Q: A tyrosine sits on a strand of the target, a bacterial lasso peptide biosynthesis chaperone of the PqqD family, right where a 94-residue minibinder meets it. How do the two fit together?

The target is: MTNIGMSTQIERNSEVVEALIDGETVMMDIESGNYYGLDLIATRIWQLIEKPLSVQAICSQLLSEYDVSEEQCHQDVIDFINQMAQVRTVTIA

The starting binder is: SRLRFSADLYKLDSEKAAELREVFAELAEKRGEEIARKILRVGLKEFFKERKKESPNYRKELQENPNAAAEYLIKFLRKNPDSFSEEEIEELIR

Backbone model:
């Protein structure tokens, strides 16, 4: 089990093909046959990790863009990253 | 005060996924893997764009028939492999 903390680096799985449609993202992993739809804010997180980025840096950027509390932002980002890692769209370092 | 975001998972059945991988591999052999991935990206974008426009329930419909994306993409990739220049691909991805 990988522990995700504020300093954890998040990186896209380079095998995923993705496209942006009206602020939402669709992604496909042709090897697994899985594909995914990301809504508006999930898409923003995906855009932020175009290059590897720490959980803390992701949260800092989202706090500057959205009216959310720091504690809630940290928890929401960690929960999302766990979900994306489980389906292997991101890797955790 | 709460971020709202979600990711929906759709899964192709194994036979449809294998067919799509085969068609993609054929395109990659002809055009190179980088270009083939861009063409796949265009097809995926077009599929979702059309579904979103046609139905407000498109995400639920895809959960019920996830193979629809593969069926579309297989046809899309089997178009003339030389039908997209690199410049056209970049414009379509945007």
């Amino acid at each position: 089990m990988t522990n995700i903390g504020m300093s954890t680096q998040i990186e896209r799985n380079s095998e995923v093909v993705e496209a942006l449609i009206d602020g939402e993202t669709v992604m496909m992993d042709i090897e697994s046959g899985n594909y995914y739809g990301l809504d508006l804010i999930a898409t923003r997180i995906w855009q932020l990790i175009e290059k590897p980025l720490s959980v803390q840096a992701i949260c800092s950027q989202l706090l500057s863009e959205y009216d959310v509390s720091e504690e809630q932002c940290h928890q929401d980002v960690i929960d999302f990253i766990n979900q994306m890692a489980q389906v292997r769209t991101v890797t955790i370092a | 005060s709460r971020l709202r975001f979600s990711a929906d998972l759709y899964k192709l059945d194994s036979e449809k996924a294998a067919e799509l991988r085969e068609v993609f591999a054929e395109l990659a052999e002809k055009r190179g893997e980088e270009i083939a991935r861009k063409i796949l990206r265009v097809g995926l974008k077009e599929f979702f764009k059309e579904r979103k426009k046609e139905s407000p329930n498109y995400r639920k419909e895809l959960q019920e028939n996830p193979n629809a994306a593969a069926e579309y993409l297989i046809k899309f990739l089997r178009k003339n492999p030389d039908s997209f220049s690199e410049e056209e691909i970049e414009e379509l991805i945007r």

A: A binder strand pairs with the strand carrying target Tyr35, the binder's N-terminal loop lies against the target's helices, and its own helices cover the target's sheet. All structures and effects on binding here are computed predictions, not measurements.

Q: Evaluate the predicted effect on affinity of the binder substitutions Arg2→Glu/Leu3→Gln/Phe24→Gln/Arg59→His.

A: Predicted affinity decreases. Glu2 loses arginine's salt bridge to target Asp76, and polar Gln3 gives up leucine's contacts with target Tyr66, Val68 and Cys73. Gln24 still meets target Ile30, while His59 hydrogen-bonds to target Glu24 in place of a salt bridge. Both lost charge pairing and lost hydrophobic contact may matter. The start remains the working design.

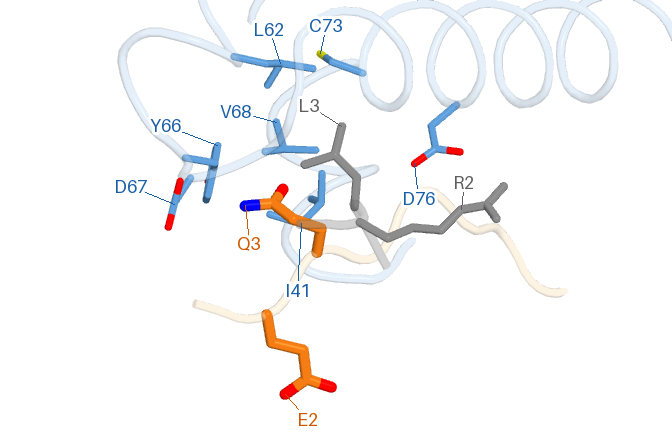
Binder Leu3→Gln and Arg2→Glu near target Tyr66, Val68, Cys73 and Asp76, with old side chains gray, new ones orange and target residues blue. Dashes in these pictures mark polar contacts in a single prediction; the text goes by what most predictions agree on, which may be fewer bonds.

Q: Does Phe5→Met/Leu20→Met/Arg37→Leu/Leu44→Ile undermine what the working design does well?

A: Yes, predicted binding weakens. Met5 stays against target Ile41 and Phe80, but Met20 only grazes target Met28, and Ile44 loses it. Leu37 cannot make arginine's hydrogen bonds to the backbone of target Ser14 and Glu15. The hold on the sheet probably loosens.

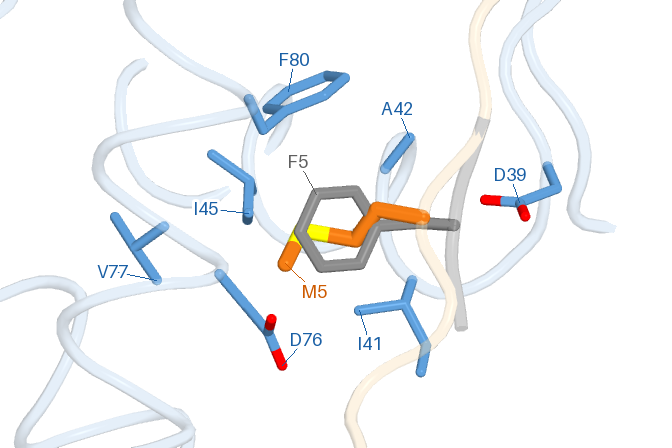
Binder Phe5→Met among target Ile41, Ile45, Val77 and Phe80.

Q: Tell me whether Phe5→Tyr/Ala69→Gly leaves predicted binding better or worse.

A: Better, and this becomes the working design. Phe5 nestled among target Ile41, Ala42, Ile45 and Phe80, whereas Tyr5 only brushes target Asp39 and Ile41. Gly69 trades alanine's contact with target Tyr35 for a backbone hydrogen bond to it. Dropping the methyl may let that ring settle closer, but the contacts do not clearly explain the gain.

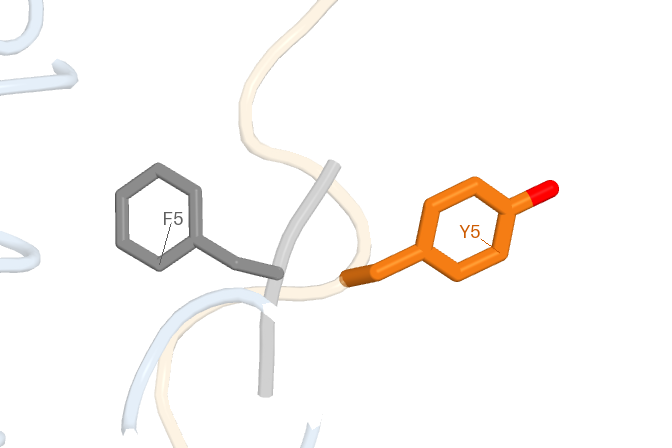
Binder Phe5→Tyr, with the old binder overlaid on the new pose and no target residue near enough to draw.

Q: True or false: with Arg41→Tyr/Lys45→Gln, the binder is expected to bind less well than the working design.

A: True, and the substitutions are dropped. Tyr41 lies against target Glu18 and Ala19 but loses arginine's contact with target Val17 and its hydrogen bond to the Glu18 backbone. Gln45 keeps target Ile21 and bonds to the backbone of target Leu20. Binder Arg37 also loses its salt bridge to target Glu15. Shedding positive charge beside this acidic stretch may be costly.

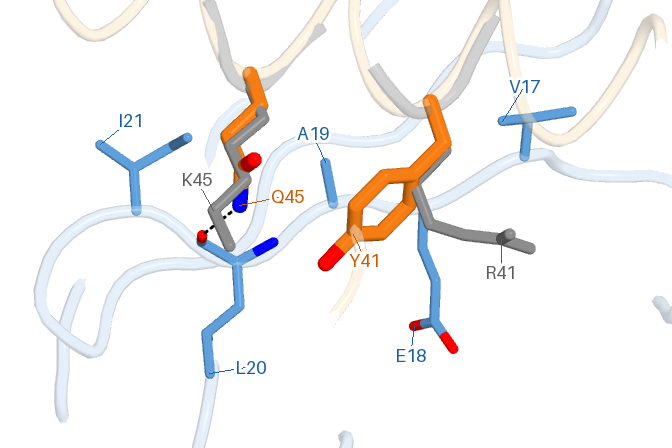
Binder Arg41→Tyr and Lys45→Gln along target Val17 to Ile21.

Q: How is Leu3→Ala/Leu9→Met/Leu20→Arg/Arg21→Ala predicted to affect affinity?

A: It decreases. Ala3 is too short to reach target Ile41, Val68 and Cys73, and Ala21 only skims target Glu31 and Ser32, where arginine rested. Met9 keeps leucine's partners and adds target Thr89, while Arg20 keeps target Met28 and adds Gly33 and Tyr35. The truncations plausibly outweigh these additions.

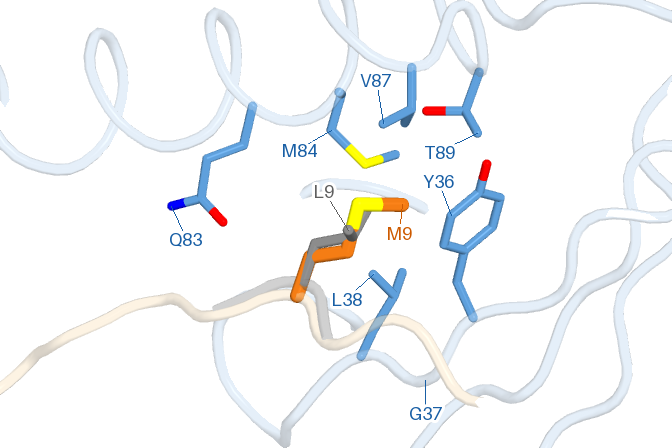
Binder Leu9→Met near target Tyr36, Leu38, Met84, Val87 and Thr89.

Q: Does Leu3→Ile/Phe24→Leu/Lys45→Gln/Phe48→Leu undermine the working design?

A: Yes, predicted binding falls sharply. Yet Ile3 adds target Leu62 and Asp76, Leu24 keeps target Ile30, and Leu48 keeps target Ile21 and Val26. Gln45 shifts from target Ile21 to Ala19. The contacts explain little, though smaller side chains may fill the space less well than the aromatic rings.

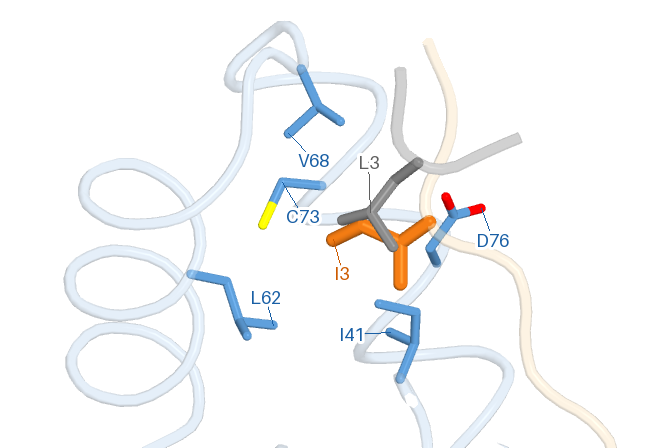
Binder Leu3→Ile among target Ile41, Leu62, Val68, Cys73 and Asp76.

Q: Is predicted binding better or worse with Ser1→Asn/Leu20→Val?

A: Worse. Ser1 only grazed target Asp67 and Val68, and Asn1 has no stable partner. Val20 still meets target Met28. A shorter, branched residue may suit the binder's helix less well, but the contacts give no clear cause.

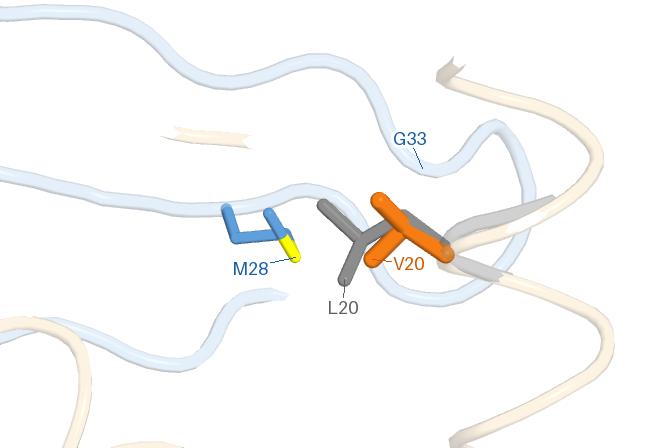
Binder Leu20→Val beside target Met28 and Gly33.

Q: True or false: Asp8→Trp/Leu12→Phe/Phe48→Val/Tyr58→Arg lowers predicted affinity.

A: True, by a wide margin. Backbone pairing moves from target Asp39 to Gly37 at binder position 8, and from target Tyr35 to Gly33 at position 12, suggesting a shifted strand. Binder Gly69 loses its bond to target Tyr35. Arg58 turns a hydrogen bond with target Glu24 into a salt bridge, and Val48 keeps target Ile21 and Val26, though with much less bulk. No single cause stands out.

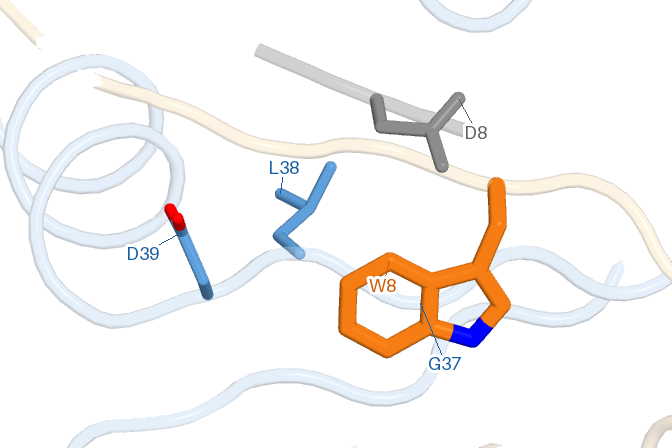
Binder Asp8→Trp by target Gly37, Leu38 and Asp39, with the old binder overlaid on the new pose.

Q: Evaluate the computed effect of Ser1→Arg/Leu9→Ile/Leu44→Phe/Lys45→Asp.

A: Predicted affinity drops steeply. Arg1 makes only glancing contact, and Ile9 keeps target Tyr36 but loses Leu38, Met84 and Val87. Phe44 spreads across more of the sheet, while Asp45 loses target Ile21 and brings negative charge to an acidic region. Binder Arg37 lets go of target Ser14, Glu15 and Val17, so bulk and charge may be displacing that helix.

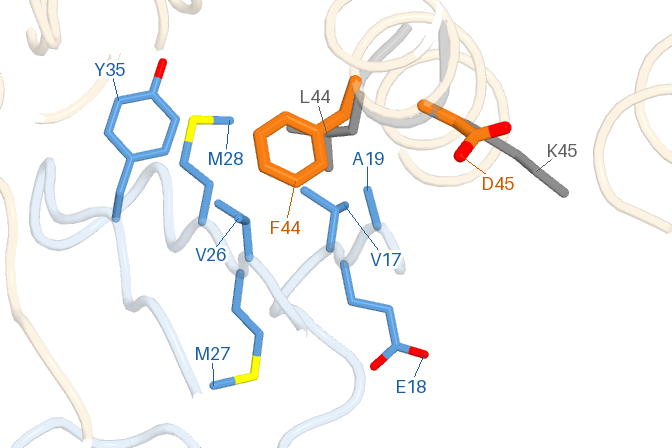
Binder Leu44→Phe and Lys45→Asp over target Val17, Ala19, Val26 and Met28, with the old binder overlaid on the new pose.

Q: Would Leu3→Arg/Ser6→Asp/Phe24→Asn/Leu40→Met undermine predicted binding?

A: Yes, severely. Arg3 leaves the hydrophobic patch of target Ile41, Val68 and Cys73, which probably suits a charge poorly. Asp6 gains backbone bonds to target Asp39 but sets acid beside acid. Asn24 keeps target Ile30, and Met40 keeps target Met28 while losing Val17.

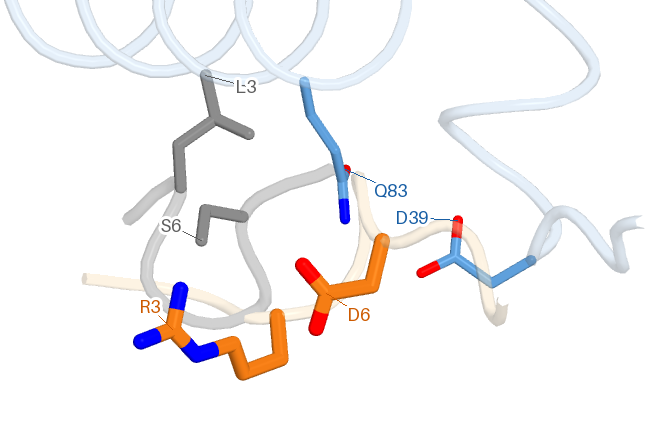
Binder Ser6→Asp and Leu3→Arg with target Asp39 and Gln83, the old binder overlaid on the new pose.

Q: Tell me whether Ala7→Val/Lys45→Gln is expected to bind better or worse.

A: Neither; predicted binding looks about equal, and the working design stays. Val7 keeps target Phe80 and exchanges Ile41 and Ala42 for Leu38 and Met84, apparently one hydrophobic seat for another. Gln45 keeps target Ile21 and adds Ala19. It looks tolerable here, so it probably does not explain the earlier losses alone.

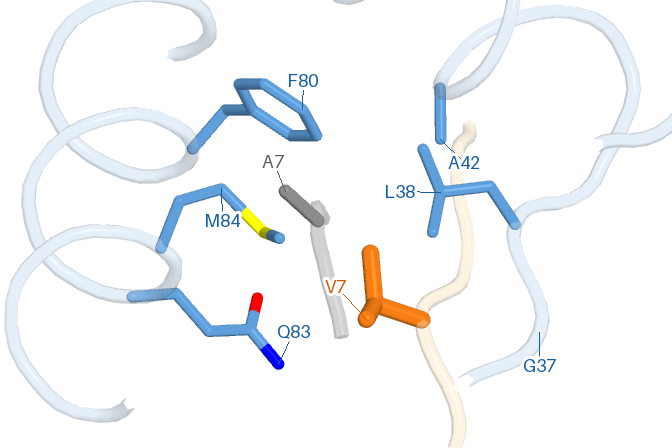
Binder Ala7→Val near target Leu38, Phe80 and Met84, with the old binder overlaid on the new pose.

Q: True or false: Leu9→Pro/Lys11→Ile/Glu33→Ile/Phe48→Lys weakens predicted binding.

A: True, greatly. Pro9 retains only target Tyr36, and proline lacks the amide hydrogen that strands use for pairing. Ile11 moves from target Tyr36 and Val87 to Asn34. Lys48 bonds to the target's backbone but puts a charge by hydrophobic Ile21 and Val26. Ile33 removes a like-charge pairing with target Glu15, seemingly too little to compensate.

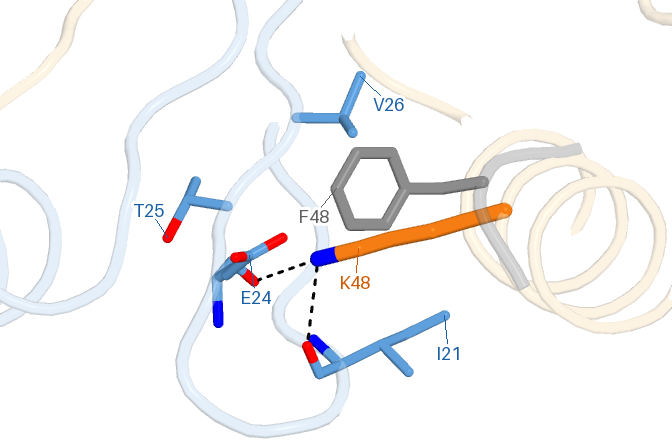
Binder Phe48→Lys beside target Ile21, Glu24 and Val26.

Q: What does Asp8→Tyr/Leu9→Ile/Lys11→Pro/Arg41→Lys do to predicted affinity?

A: It increases, making this the working design. Tyr8 removes an acid beside target Asp39 and pairs with the backbone of target Gly37. Ile9 keeps target Tyr36 and Val87, Pro11 only brushes target Gly33 and Asn34, and Lys41 keeps its charge and target Val17. Binder Leu12 and Arg21 gain bonds to the backbone of target Gly33 and Ile30, respectively. Less repulsion may help, but Trp8 and Ile9 each appeared in much weaker designs, so the credit belongs to the combination.

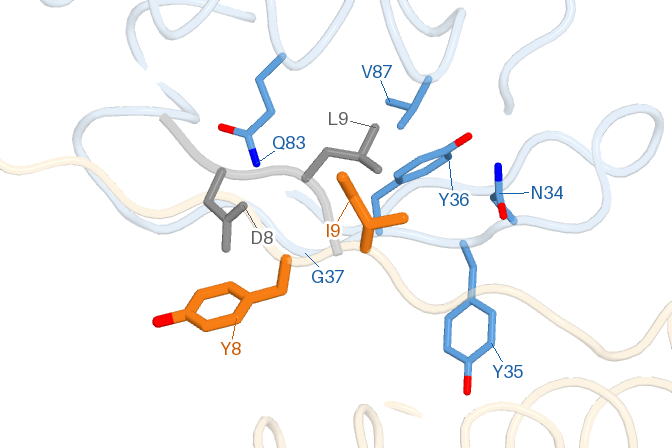
Binder Leu9→Ile and Asp8→Tyr by target Tyr36, Gly37 and Val87, with the old binder overlaid on the new pose.

Q: Does Arg21→Tyr/Phe48→Met undermine what this working design does well?

A: Yes, predicted binding is weaker. Tyr21 still lies against target Ile30 and Glu31 but loses arginine's hydrogen bonds to their backbone. Met48 keeps target Ile21 and Val26 yet loses Tyr35, suggesting that the phenylalanine ring spans this surface better.

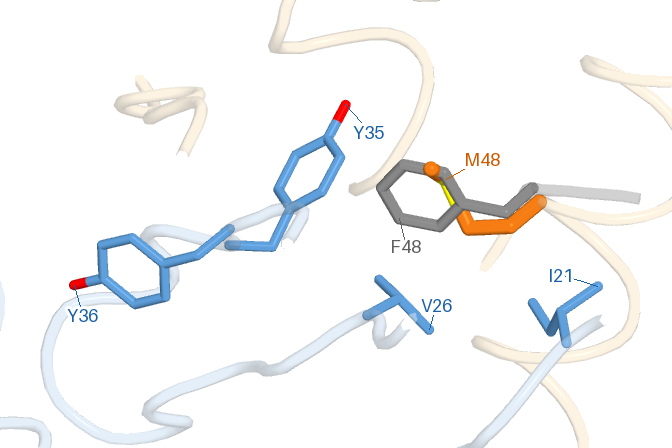
Binder Phe48→Met near target Ile21, Val26 and Tyr35.

Q: Does Ser1→Lys/Tyr10→Glu/Phe47→Leu/Pro66→His leave predicted binding better or worse?

A: Far worse. Glu10 loses tyrosine's backbone pairing with target Tyr35 and its contacts with Tyr35 and Tyr36. Leu47 loses target Tyr35 too, and binder Tyr8 unpairs from target Gly37. His66 adds bonds to the target's backbone, while Lys1 remains peripheral. Disruption of the paired strands is the likely cost.

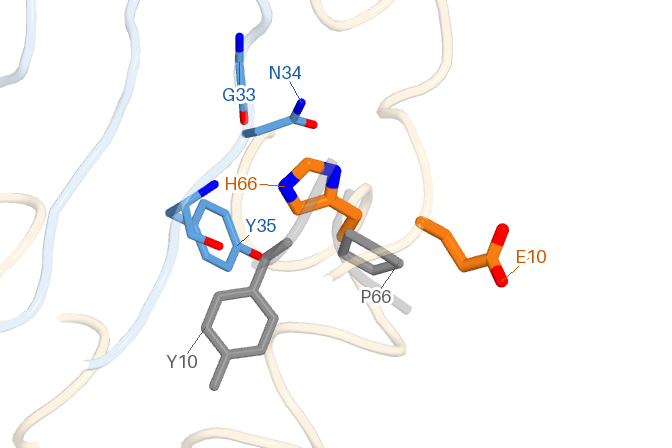
Binder Tyr10→Glu and Pro66→His around target Gly33, Asn34 and Tyr35, with the old binder overlaid on the new pose.

Q: True or false: Ser6→Arg/Arg59→Phe is expected to bind less well.

A: True. Arg6 preserves serine's backbone bonds to target Asp39. Phe59 touches target Val26, Gly37 and Leu38 but forfeits the salt bridge to target Glu24, while binder Phe47 and Phe48 lose target Tyr35 and Ile21, respectively. The added hydrophobic contact seems not to repay those losses.

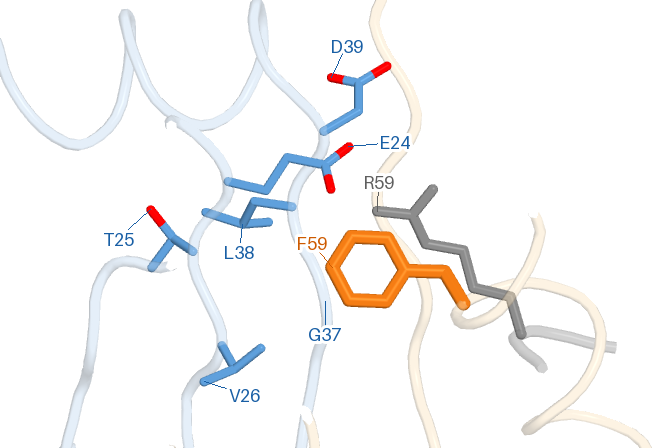
Binder Arg59→Phe near target Glu24, Val26, Gly37 and Leu38.

Q: Evaluate the predicted effect of Leu20→Phe/Phe24→Val/Arg37→Val/Leu40→Ile.

A: Predicted affinity decreases. Val37 loses arginine's salt bridge to target Glu15 and its bonds to the backbone of Ser14 and Glu15. Phe20 loses target Ile30, Val24 only grazes it, and Ile40 moves onto it from target Val17 and Met28. Both polar anchoring and hydrophobic fit appear to suffer.

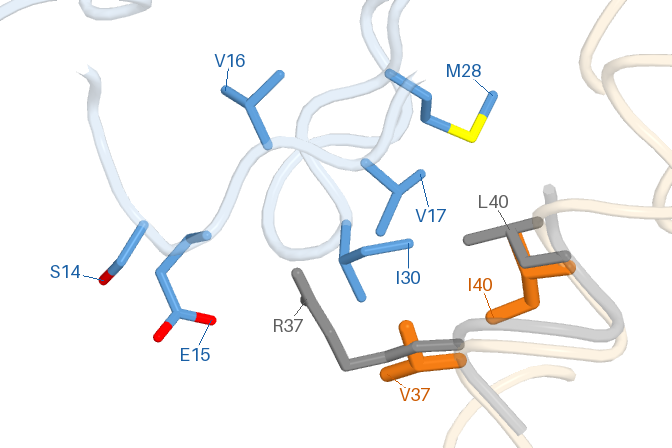
Binder Arg37→Val and Leu40→Ile near target Ser14, Glu15, Val17, Met28 and Ile30.

Q: Which design comes out best overall?

A: The one carrying Phe5→Tyr/Asp8→Tyr/Leu9→Ile/Lys11→Pro/Arg41→Lys/Ala69→Gly. It is predicted to bind far better than the start, with a confidently modelled interface.

Its sequence is: SRLRYSAYIYPLDSEKAAELREVFAELAEKRGEEIARKILKVGLKEFFKERKKESPNYRKELQENPNAGAEYLIKFLRKNPDSFSEEEIEELIR

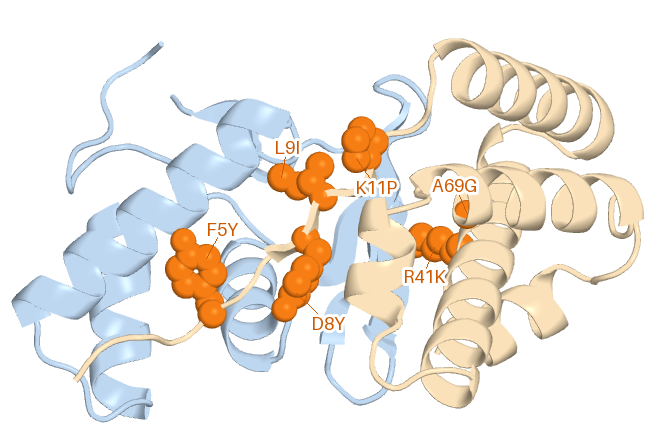
The final complex, with the target pale blue, the binder pale orange and side chains that differ from the start as orange spheres.

Q: What does this target want from a binder?

A: The predictions favor a strand paired along target Gly33 to Asp39, with target Tyr35 surrounded by binder Tyr10, Leu12, Phe47 and Phe48 and hydrogen-bonded to the backbone at Pro66 and Gly69. They favor binder Leu3 in the hydrophobic patch by target Val68 and Cys73, Tyr5 against target Phe80, and Leu20, Phe24, Leu40 and Leu44 over target Val17, Val26, Met28 and Ile30.

Around that core they favor binder arginines: Arg2, Arg37 and Arg59 for target Asp76, Glu15 and Glu24, and Arg21 for the backbone of target Ile30 and Glu31. They disfavor replacing Phe48, charging or shortening Leu3, proline at binder position 9, and acids at binder positions 6, 10 and 45. Since substitutions always came in groups, each preference is an inference.